# A helical minibinder against a bacterial nucleotidyltransferase domain protein

The target is a bacterial polymerase beta nucleotidyltransferase domain-containing protein: MVTEIYINRIKEILQKHLTNNEKVFIFGSSVDGEKFGDVDLAVVSEQSVDERIMRQIREDLEESTLPYKFDLVDINQTNDPFRTRVLNGPKLWII

The starting design is a minibinder of 65 residues: SRREIRRLERLIEDLQRINFEAADAYDAVPGSGGAEERRLRARIRSLGRAYRRAMRQLGRRLAEA

Here is the predicted structure of the unmutated complex.
Amino acid sequence: MVTEIYINRIKEILQKHLTNNEKVFIFGSSVDGEKFGDVDLAVVSEQSVDERIMRQIREDLEESTLPYKFDLVDINQTNDPFRTRVLNGPKLWII
Amino acid sequence: SRREIRRLERLIEDLQRINFEAADAYDAVPGSGGAEERRLRARIRSLGRAYRRAMRQLGRRLAEA
Repeated sequence: MVTEIYINRIKEILQKHLTNNEKVFIFGSSVDGEKFGDVDLAVVSEQSVDERIMRQIREDLEESTLPYKFDLVDINQTNDPFRTRVLNGPKLWII
Repeated sequence: SRREIRRLERLIEDLQRINFEAADAYDAVPGSGGAEERRLRARIRSLGRAYRRAMRQLGRRLAEA
């Protein structure tokens, strides 16, 4: 389980680049499964997020002091089987 | 197996505390890319690897329990 302090740091990084219109959740085995060291993040918005912005977020997460490896996806850029599985699966909304 | 789970949980808590301390120290260093910044950066990355290893080990032990 990702601790509240680490969640707050992740939120700070995301909010430097995202507008108030995007939502973000953690998904995958990190929510309901075995303990892990990776964090999967999904961005949800009405329109796809600019890929330059997504790249900047990934760089900031990688260069942060957080002890996780991150995988960041834009839900609008995923295929339907993946999107359905993720949206119907366990998730933790952080923004 | 329960003793090993408790050991891993304590290790993870210790690594979190040490990560917080290292992150605070890193944030206090001027962002000019000096030797201290690089050293703290390397330590933080090493702690992160240890944290992720411990988390994966704990996950395996819990799955076995």

The binder lays two helices across a site made largely of loops. Through the middle runs the target stretch from E63 to K69, which presents T65, P67 and Y68. It is flanked by a target helix bearing I5, Y6 and R9, met by the binder's first helix, and by target F36 and G37, met by the second. All structures and shifts in binding described here are computed, not measured.

## The patch around target F36, P67 and Y68

The first mutant carries Y51F in the second helix. Binder Y51 rests against target P67 and Y68 and hydrogen-bonds to Y68. Our model suggests that the change greatly hinders recognition of the target. The mutant cannot be placed reliably. Since phenylalanine lacks only the hydroxyl, the starting design probably depends on that hydrogen bond.

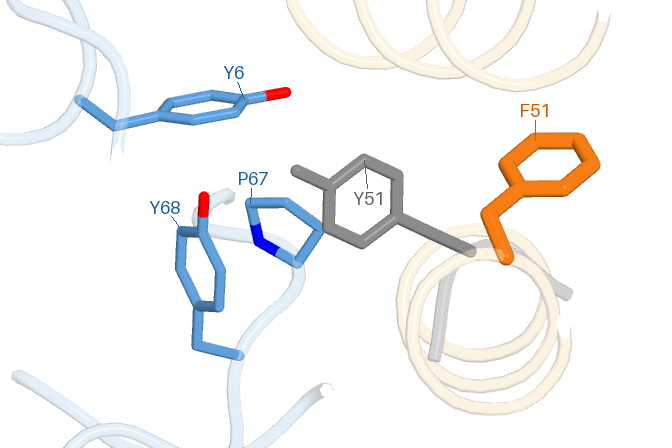
Y51F overlaid on the earlier design's pose, with the old side chain gray, the new one orange and target Y6, P67 and Y68 blue. The close-ups each come from a single predicted structure, whose polar contacts are dashed; a bond that most other predictions lack is treated as absent in the text.

G48F puts a ring on the same helix, where the glycine only grazes target P67. The change is predicted to impair binding severely. No dependable complex emerges, but a plausible reading is that glycine lets the helix approach the proline closely, leaving no room for a phenyl group.

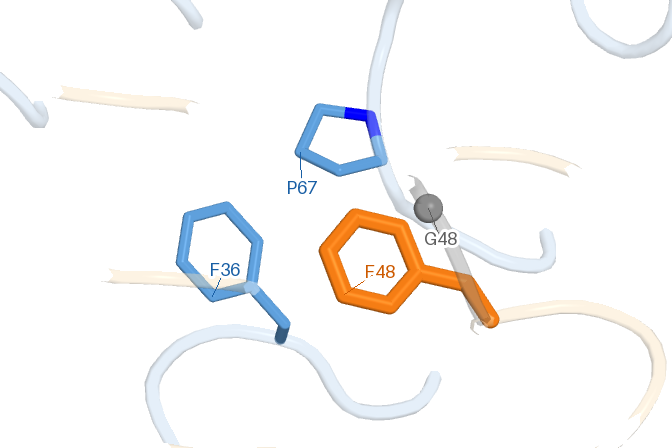
G48F beside target F36 and P67.

M55E replaces a second-helix methionine that lies against target F36. Judged against the best design so far, still the starting one, its modelled hold is far looser. Its position on the target is uncertain. A carboxylate is costly to strip of water, and likely makes a poor partner for an aromatic face that suits a flexible, nonpolar methionine.

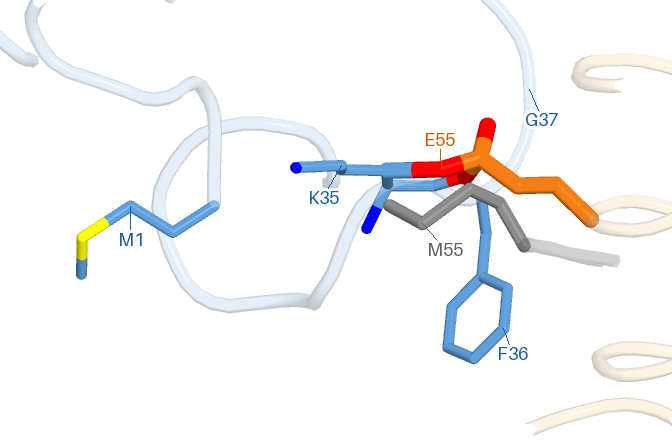
M55E with target M1, K35, F36 and G37.

The next mutant pairs Y26L with Y51F. Binder Y26, in the first helix, leans on target T65, while Y51 meets target P67 and Y68. The pair shows a large loss of predicted affinity and has no trustworthy pose. Y51F alone is already very costly in this background, so we learn little about the leucine.

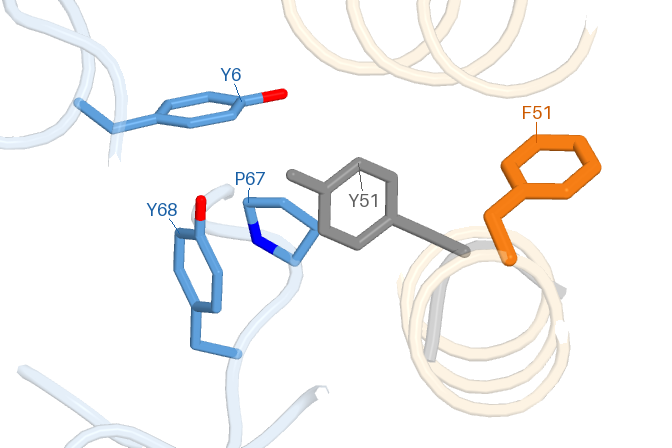
Y51F from the double mutant, superimposed on the earlier pose near target Y6, P67 and Y68.

Y26F with M55Q removes the hydroxyl from the ring on target T65 and puts an amide in place of the methionine on target F36. The calculation marks this combination as strongly affinity-reducing. The new contacts are unresolved. Glutamine may, like glutamate, be too polar for the target's ring, although Y26F could share the blame.

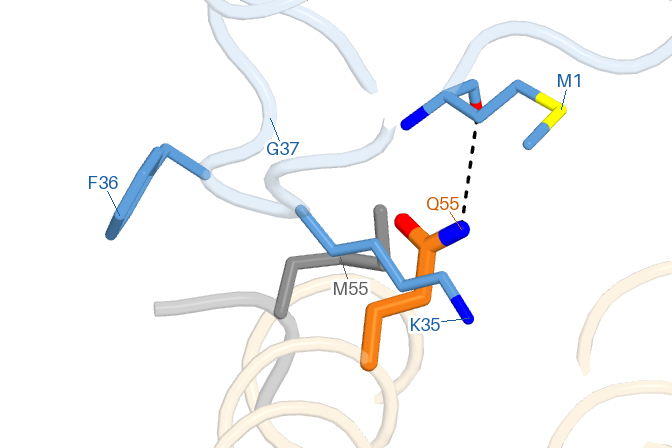
M55Q with target M1, K35, F36 and G37.

## The stretch from target E63 to P67

A23T, Y26R, L62R and A63I come together. Binder A23 and Y26 both touch target T65 from the first helix, whereas binder L62 and A63, near the end of the second, make no lasting contact. The model suggests that recognition suffers badly, and it offers no firm placement. I suspect the more polar surroundings of target T65, but none of these changes is isolated.

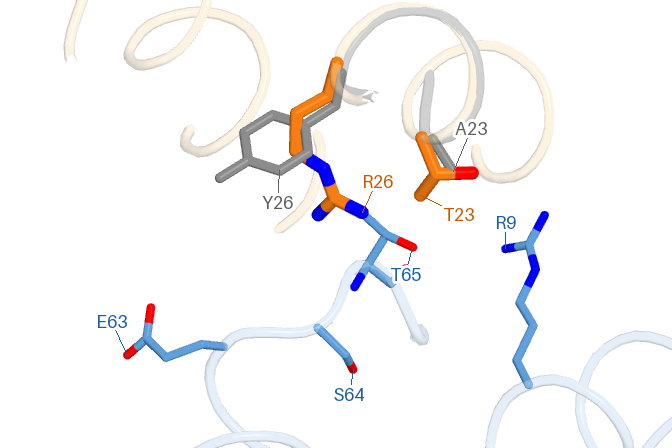
Y26R and A23T laid onto the earlier pose, with target R9, E63, S64 and T65.

R41E reverses a charge in the second helix. The arginine lies along target E63 and hydrogen-bonds to the backbone of E63 and S64. This change is expected to weaken binding greatly. There is no reliable structure to inspect, but a glutamate side chain cannot donate those bonds, and the target's acidic E62 and E63 probably repel it.

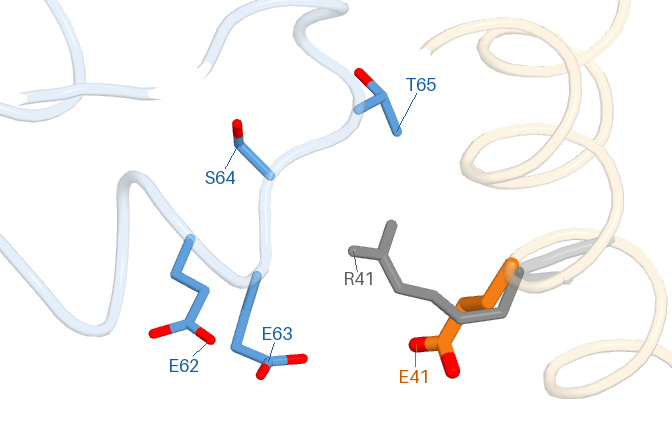
R41E superimposed on the earlier pose beside target E62, E63, S64 and T65.

Another mutant combines N19H, Y51F, M55A and L62R. Binder N19, in the first helix, hydrogen-bonds to target Y6 and the T65 backbone and touches P67. Binder Y51 and M55 cover target P67, Y68 and F36, while L62 has no steady partner. The predicted hold is looser than that of the starting design, which remains the best so far. The pose is unsettled, and with three contacting side chains altered, the loss cannot be pinned on one.

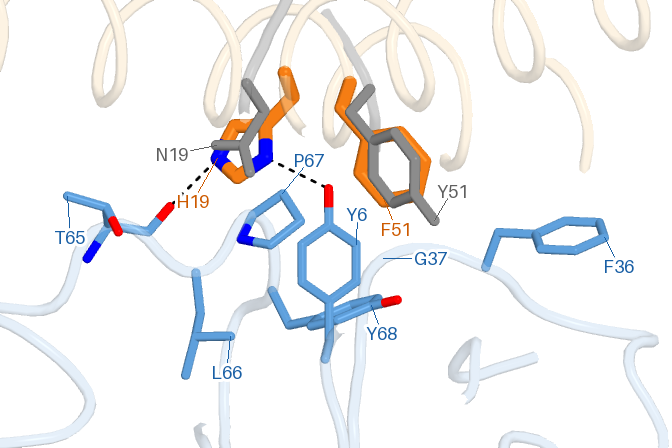
N19H and Y51F among target residues including Y6, F36, T65, P67 and Y68.

## Target Y6 and its surroundings

F20L trims a first-helix side chain that sits against target I5, Y6 and R9. Compared with the starting design, this mutant shows a large gain in predicted affinity, and it becomes the best design so far. The leucine keeps target I5 and Y6 and gives up R9. Elsewhere, binder Q16 now reaches target T3, and binder R45 adds a salt bridge to target E62. The smaller side chain may fit the target helix more comfortably and let the whole binder settle.

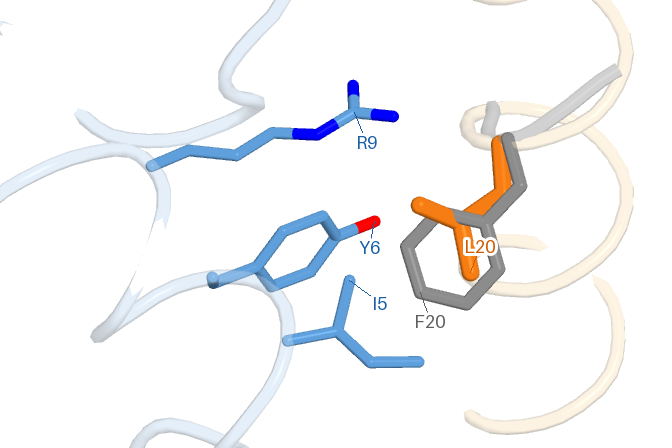
F20L against target I5, Y6 and R9.

With F20L carried forward, Y51F again removes the hydroxyl from the ring that contacts target P67 and Y68. Our model suggests much poorer recognition and finds no convincing pose. Apparently the leucine at binder position 20 is not enough to make the hydrogen bond to target Y68 dispensable.

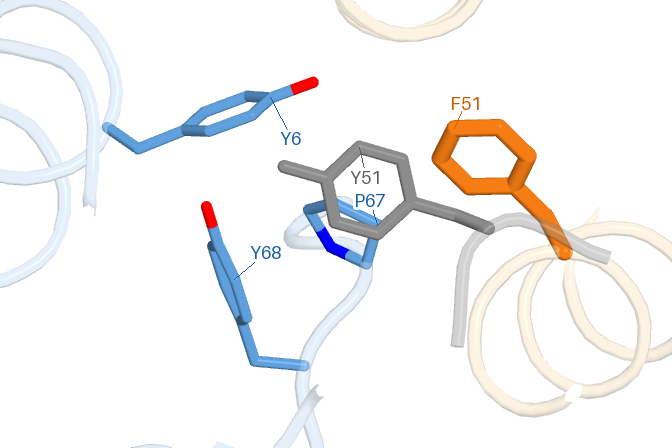
Y51F overlaid on the earlier design's pose, with target Y6, P67 and Y68.

A23Y, V29A, Y51F and A63R follow as a set. Binder A23 touches target T65 and Y51 touches target P67 and Y68, while binder V29 and A63 have no persistent contacts. Together the changes sharply impair computed binding, and the geometry is left in doubt. Y51F could account for this by itself, though a tyrosine in place of the small alanine may also crowd target T65.

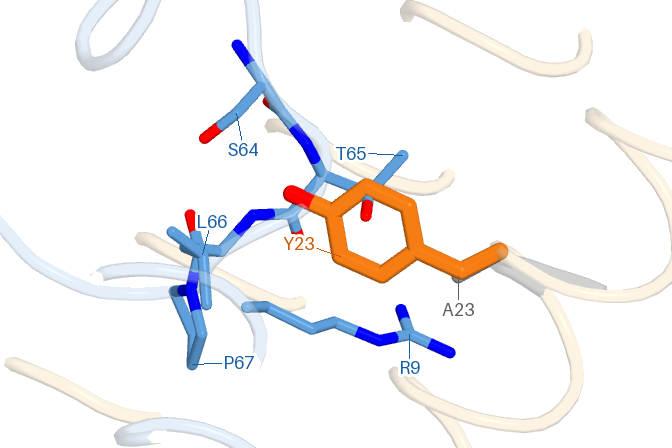
A23Y laid onto the earlier pose near target R9, S64, T65, L66 and P67.

N19D turns the amide that bridges target Y6 and the T65 backbone into a carboxylate. Against the best design so far, the modelled grip is far weaker. No secure placement results. Aspartate has almost the same shape but lacks the NH2 group, so the likely problem is an unsatisfied charge facing a backbone carbonyl.

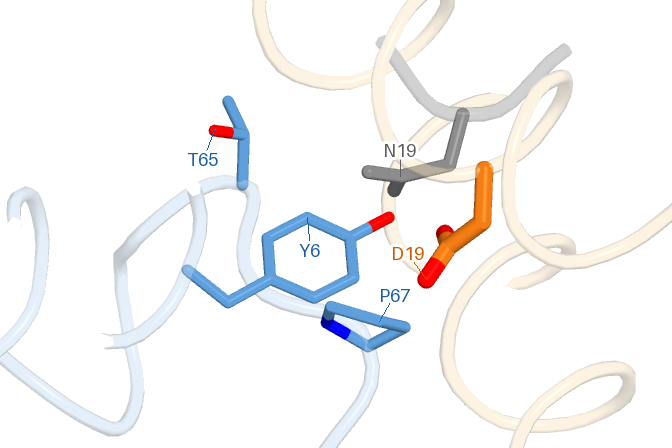
N19D superimposed on the earlier pose, with target Y6, T65 and P67.

N19H with A23V changes that same bridging residue and enlarges the alanine on target T65. The mutant shows a large loss of predicted affinity. Yet the histidine keeps both hydrogen bonds and lies against target Y6 and P67, and the valine still meets T65. The contacts do not explain the loss.

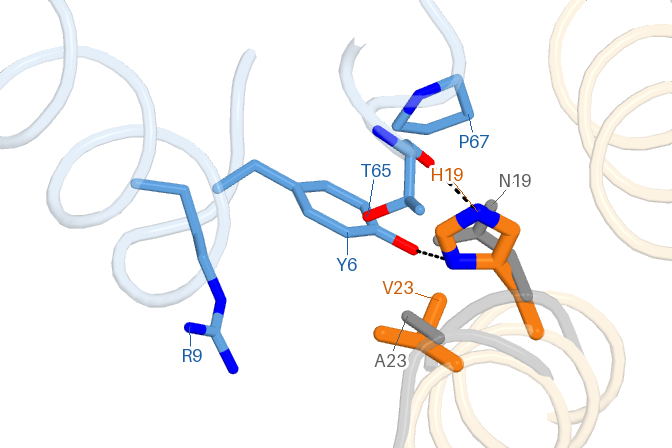
N19H and A23V with target Y6, R9, T65 and P67.

Y51P and R52V alter neighbours in the second helix. Binder Y51 covers target P67 and Y68. Binder R52 stretches over target G37, Y68 and K69 and hydrogen-bonds to the P67 backbone, despite sitting near the positive charge of K69. The prediction is strongly affinity-reducing, with no well-defined complex. Proline probably distorts the helix, and valine can supply neither the reach nor the hydrogen bond of arginine. Either could be responsible.

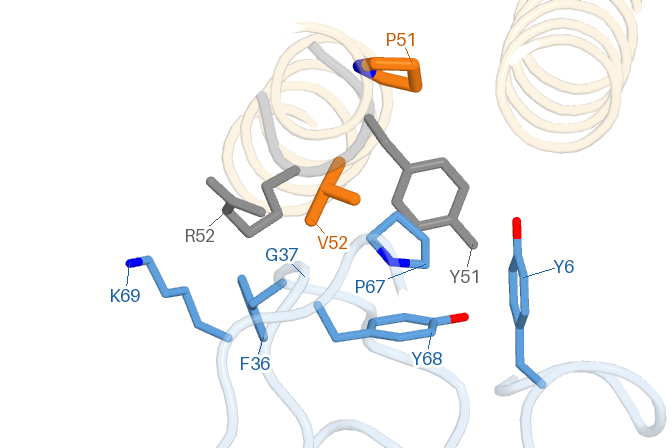
R52V and Y51P overlaid on the earlier pose, with target residues including G37, P67, Y68 and K69.

## The charged rim and the central loop

D24V and R45N remove a charge from each helix. Binder D24 forms a salt bridge with target R9, and binder R45 pairs with target E62 and E63. Our model suggests that the two changes enhance recognition, and they join F20L in the best design so far. Neither new side chain keeps a steady contact. Binder Q16 also leaves target T3, and binder R41 loses a salt bridge to target E63. These lost contacts do not account for the gain, although exposed salt bridges often contribute little once desolvation is paid for.

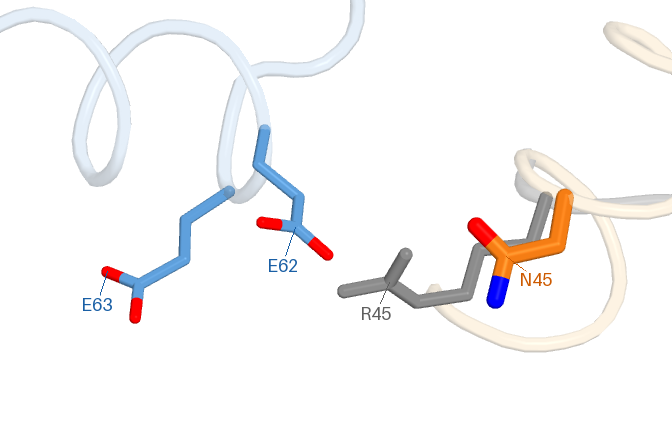
R45N near target E62 and E63.

On that background come I18Q, Y26L, D27E and G59A. In the first helix, binder I18 and D27 have no regular partner and Y26 rests on target T65. In the second, binder G59 brushes target G33 and F36. The set is predicted to impair binding greatly and yields no credible pose. Losing the ring at position 26 is one candidate cause, and adding a methyl close to target F36 is another.

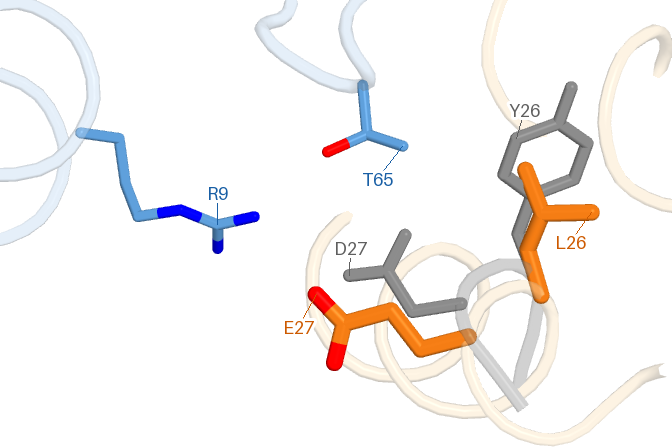
D27E and Y26L laid onto the earlier pose, with target R9 and T65.

A23L with Y26R replaces both the alanine and the tyrosine that lie against target T65. Judged against the best design so far, the computed hold is far looser, and the mutant cannot be positioned with confidence. Leucine may be too bulky here, or arginine a poor substitute for the ring, and the pair does not tell us which.

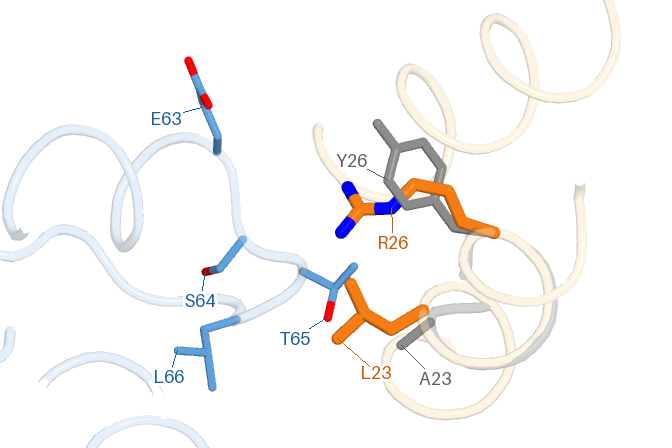
A23L and Y26R superimposed on the earlier pose beside target E63, S64, T65 and L66.

The next mutant combines I18Q, V24D, P30R and Y51F. Binder I18 and V24 in the first helix and P30 in the connecting loop make no steady contact, while Y51 lies on target P67 and Y68 and hydrogen-bonds to Y68. The mutant shows a gain in predicted affinity over the best design so far and takes its place. Binder R30 now hydrogen-bonds to the backbone of target E63, the restored D24 just reaches target R9, and Q18 stays free. Binder F51 keeps the ring packing without the hydrogen bond, and binder R56 gains a contact with target E34. The new loop contact may offset the missing hydroxyl, but no single change can take the credit. Evidently the cost of Y51F depends on the surrounding sequence.

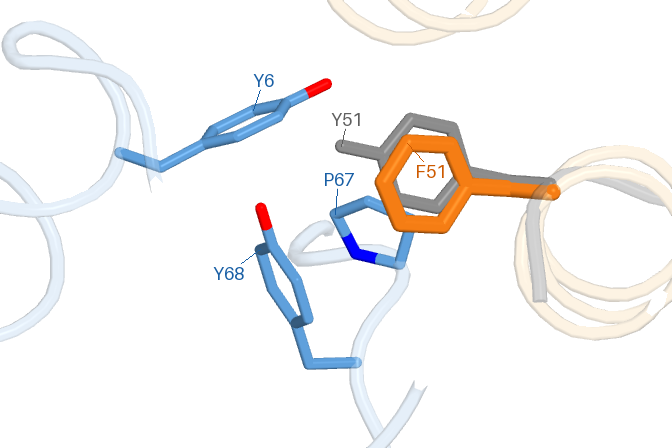
Y51F with target Y6, P67 and Y68.

## What this target wants from a binder

That last mutant is the best of the series, with predicted binding far better than that of the starting design. It carries I18Q, F20L, P30R, R45N and Y51F, with position 24 back to aspartate.

Its sequence is: SRREIRRLERLIEDLQRQNLEAADAYDAVRGSGGAEERRLRARINSLGRAFRRAMRQLGRRLAEA

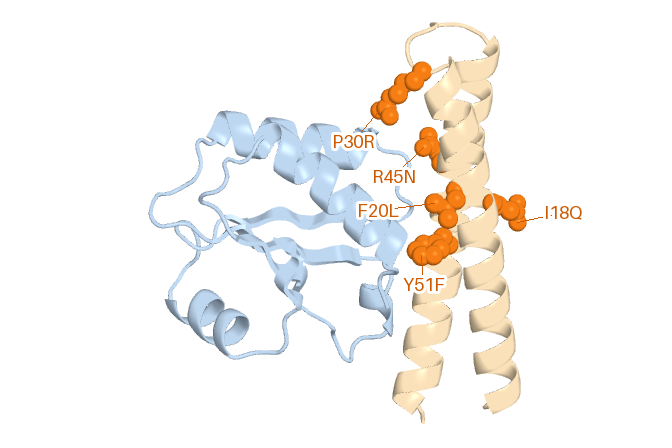
The whole final complex, with the target pale blue, the binder pale orange and the side chains that differ from the start as orange spheres.

On the binder's first helix, the predictions favor asparagine at 19, bridging target Y6 and the T65 backbone, and leucine over phenylalanine at 20, against target I5 and Y6. Aspartate at 19 is disfavored, as are both combinations containing histidine there. Target T65 seems best served by a small alanine at 23 and a tyrosine at 26, although neither position is changed alone. Binder I44 also contacts that threonine and is never varied.

On the second helix, the predictions favor arginine at 41 to bond with the target backbone, glycine at 48 beside target P67, and nonpolar methionine at 55 on target F36. They argue against glutamate at 41 or 55 and a bulky ring at 48. Binder R52 makes another backbone hydrogen bond and looks worth keeping, though it is replaced only alongside Y51P. Position 51 appears to need an aromatic ring on target P67 and Y68. Tyrosine is the safer choice, since phenylalanine fares well only in the final combination, where binder R30 also reaches the target backbone.

Overall, the predictions favor snug nonpolar packing and hydrogen bonds to the target's exposed backbone from E63 to P67, while the rim salt bridges from binder positions 24 and 45 appear dispensable.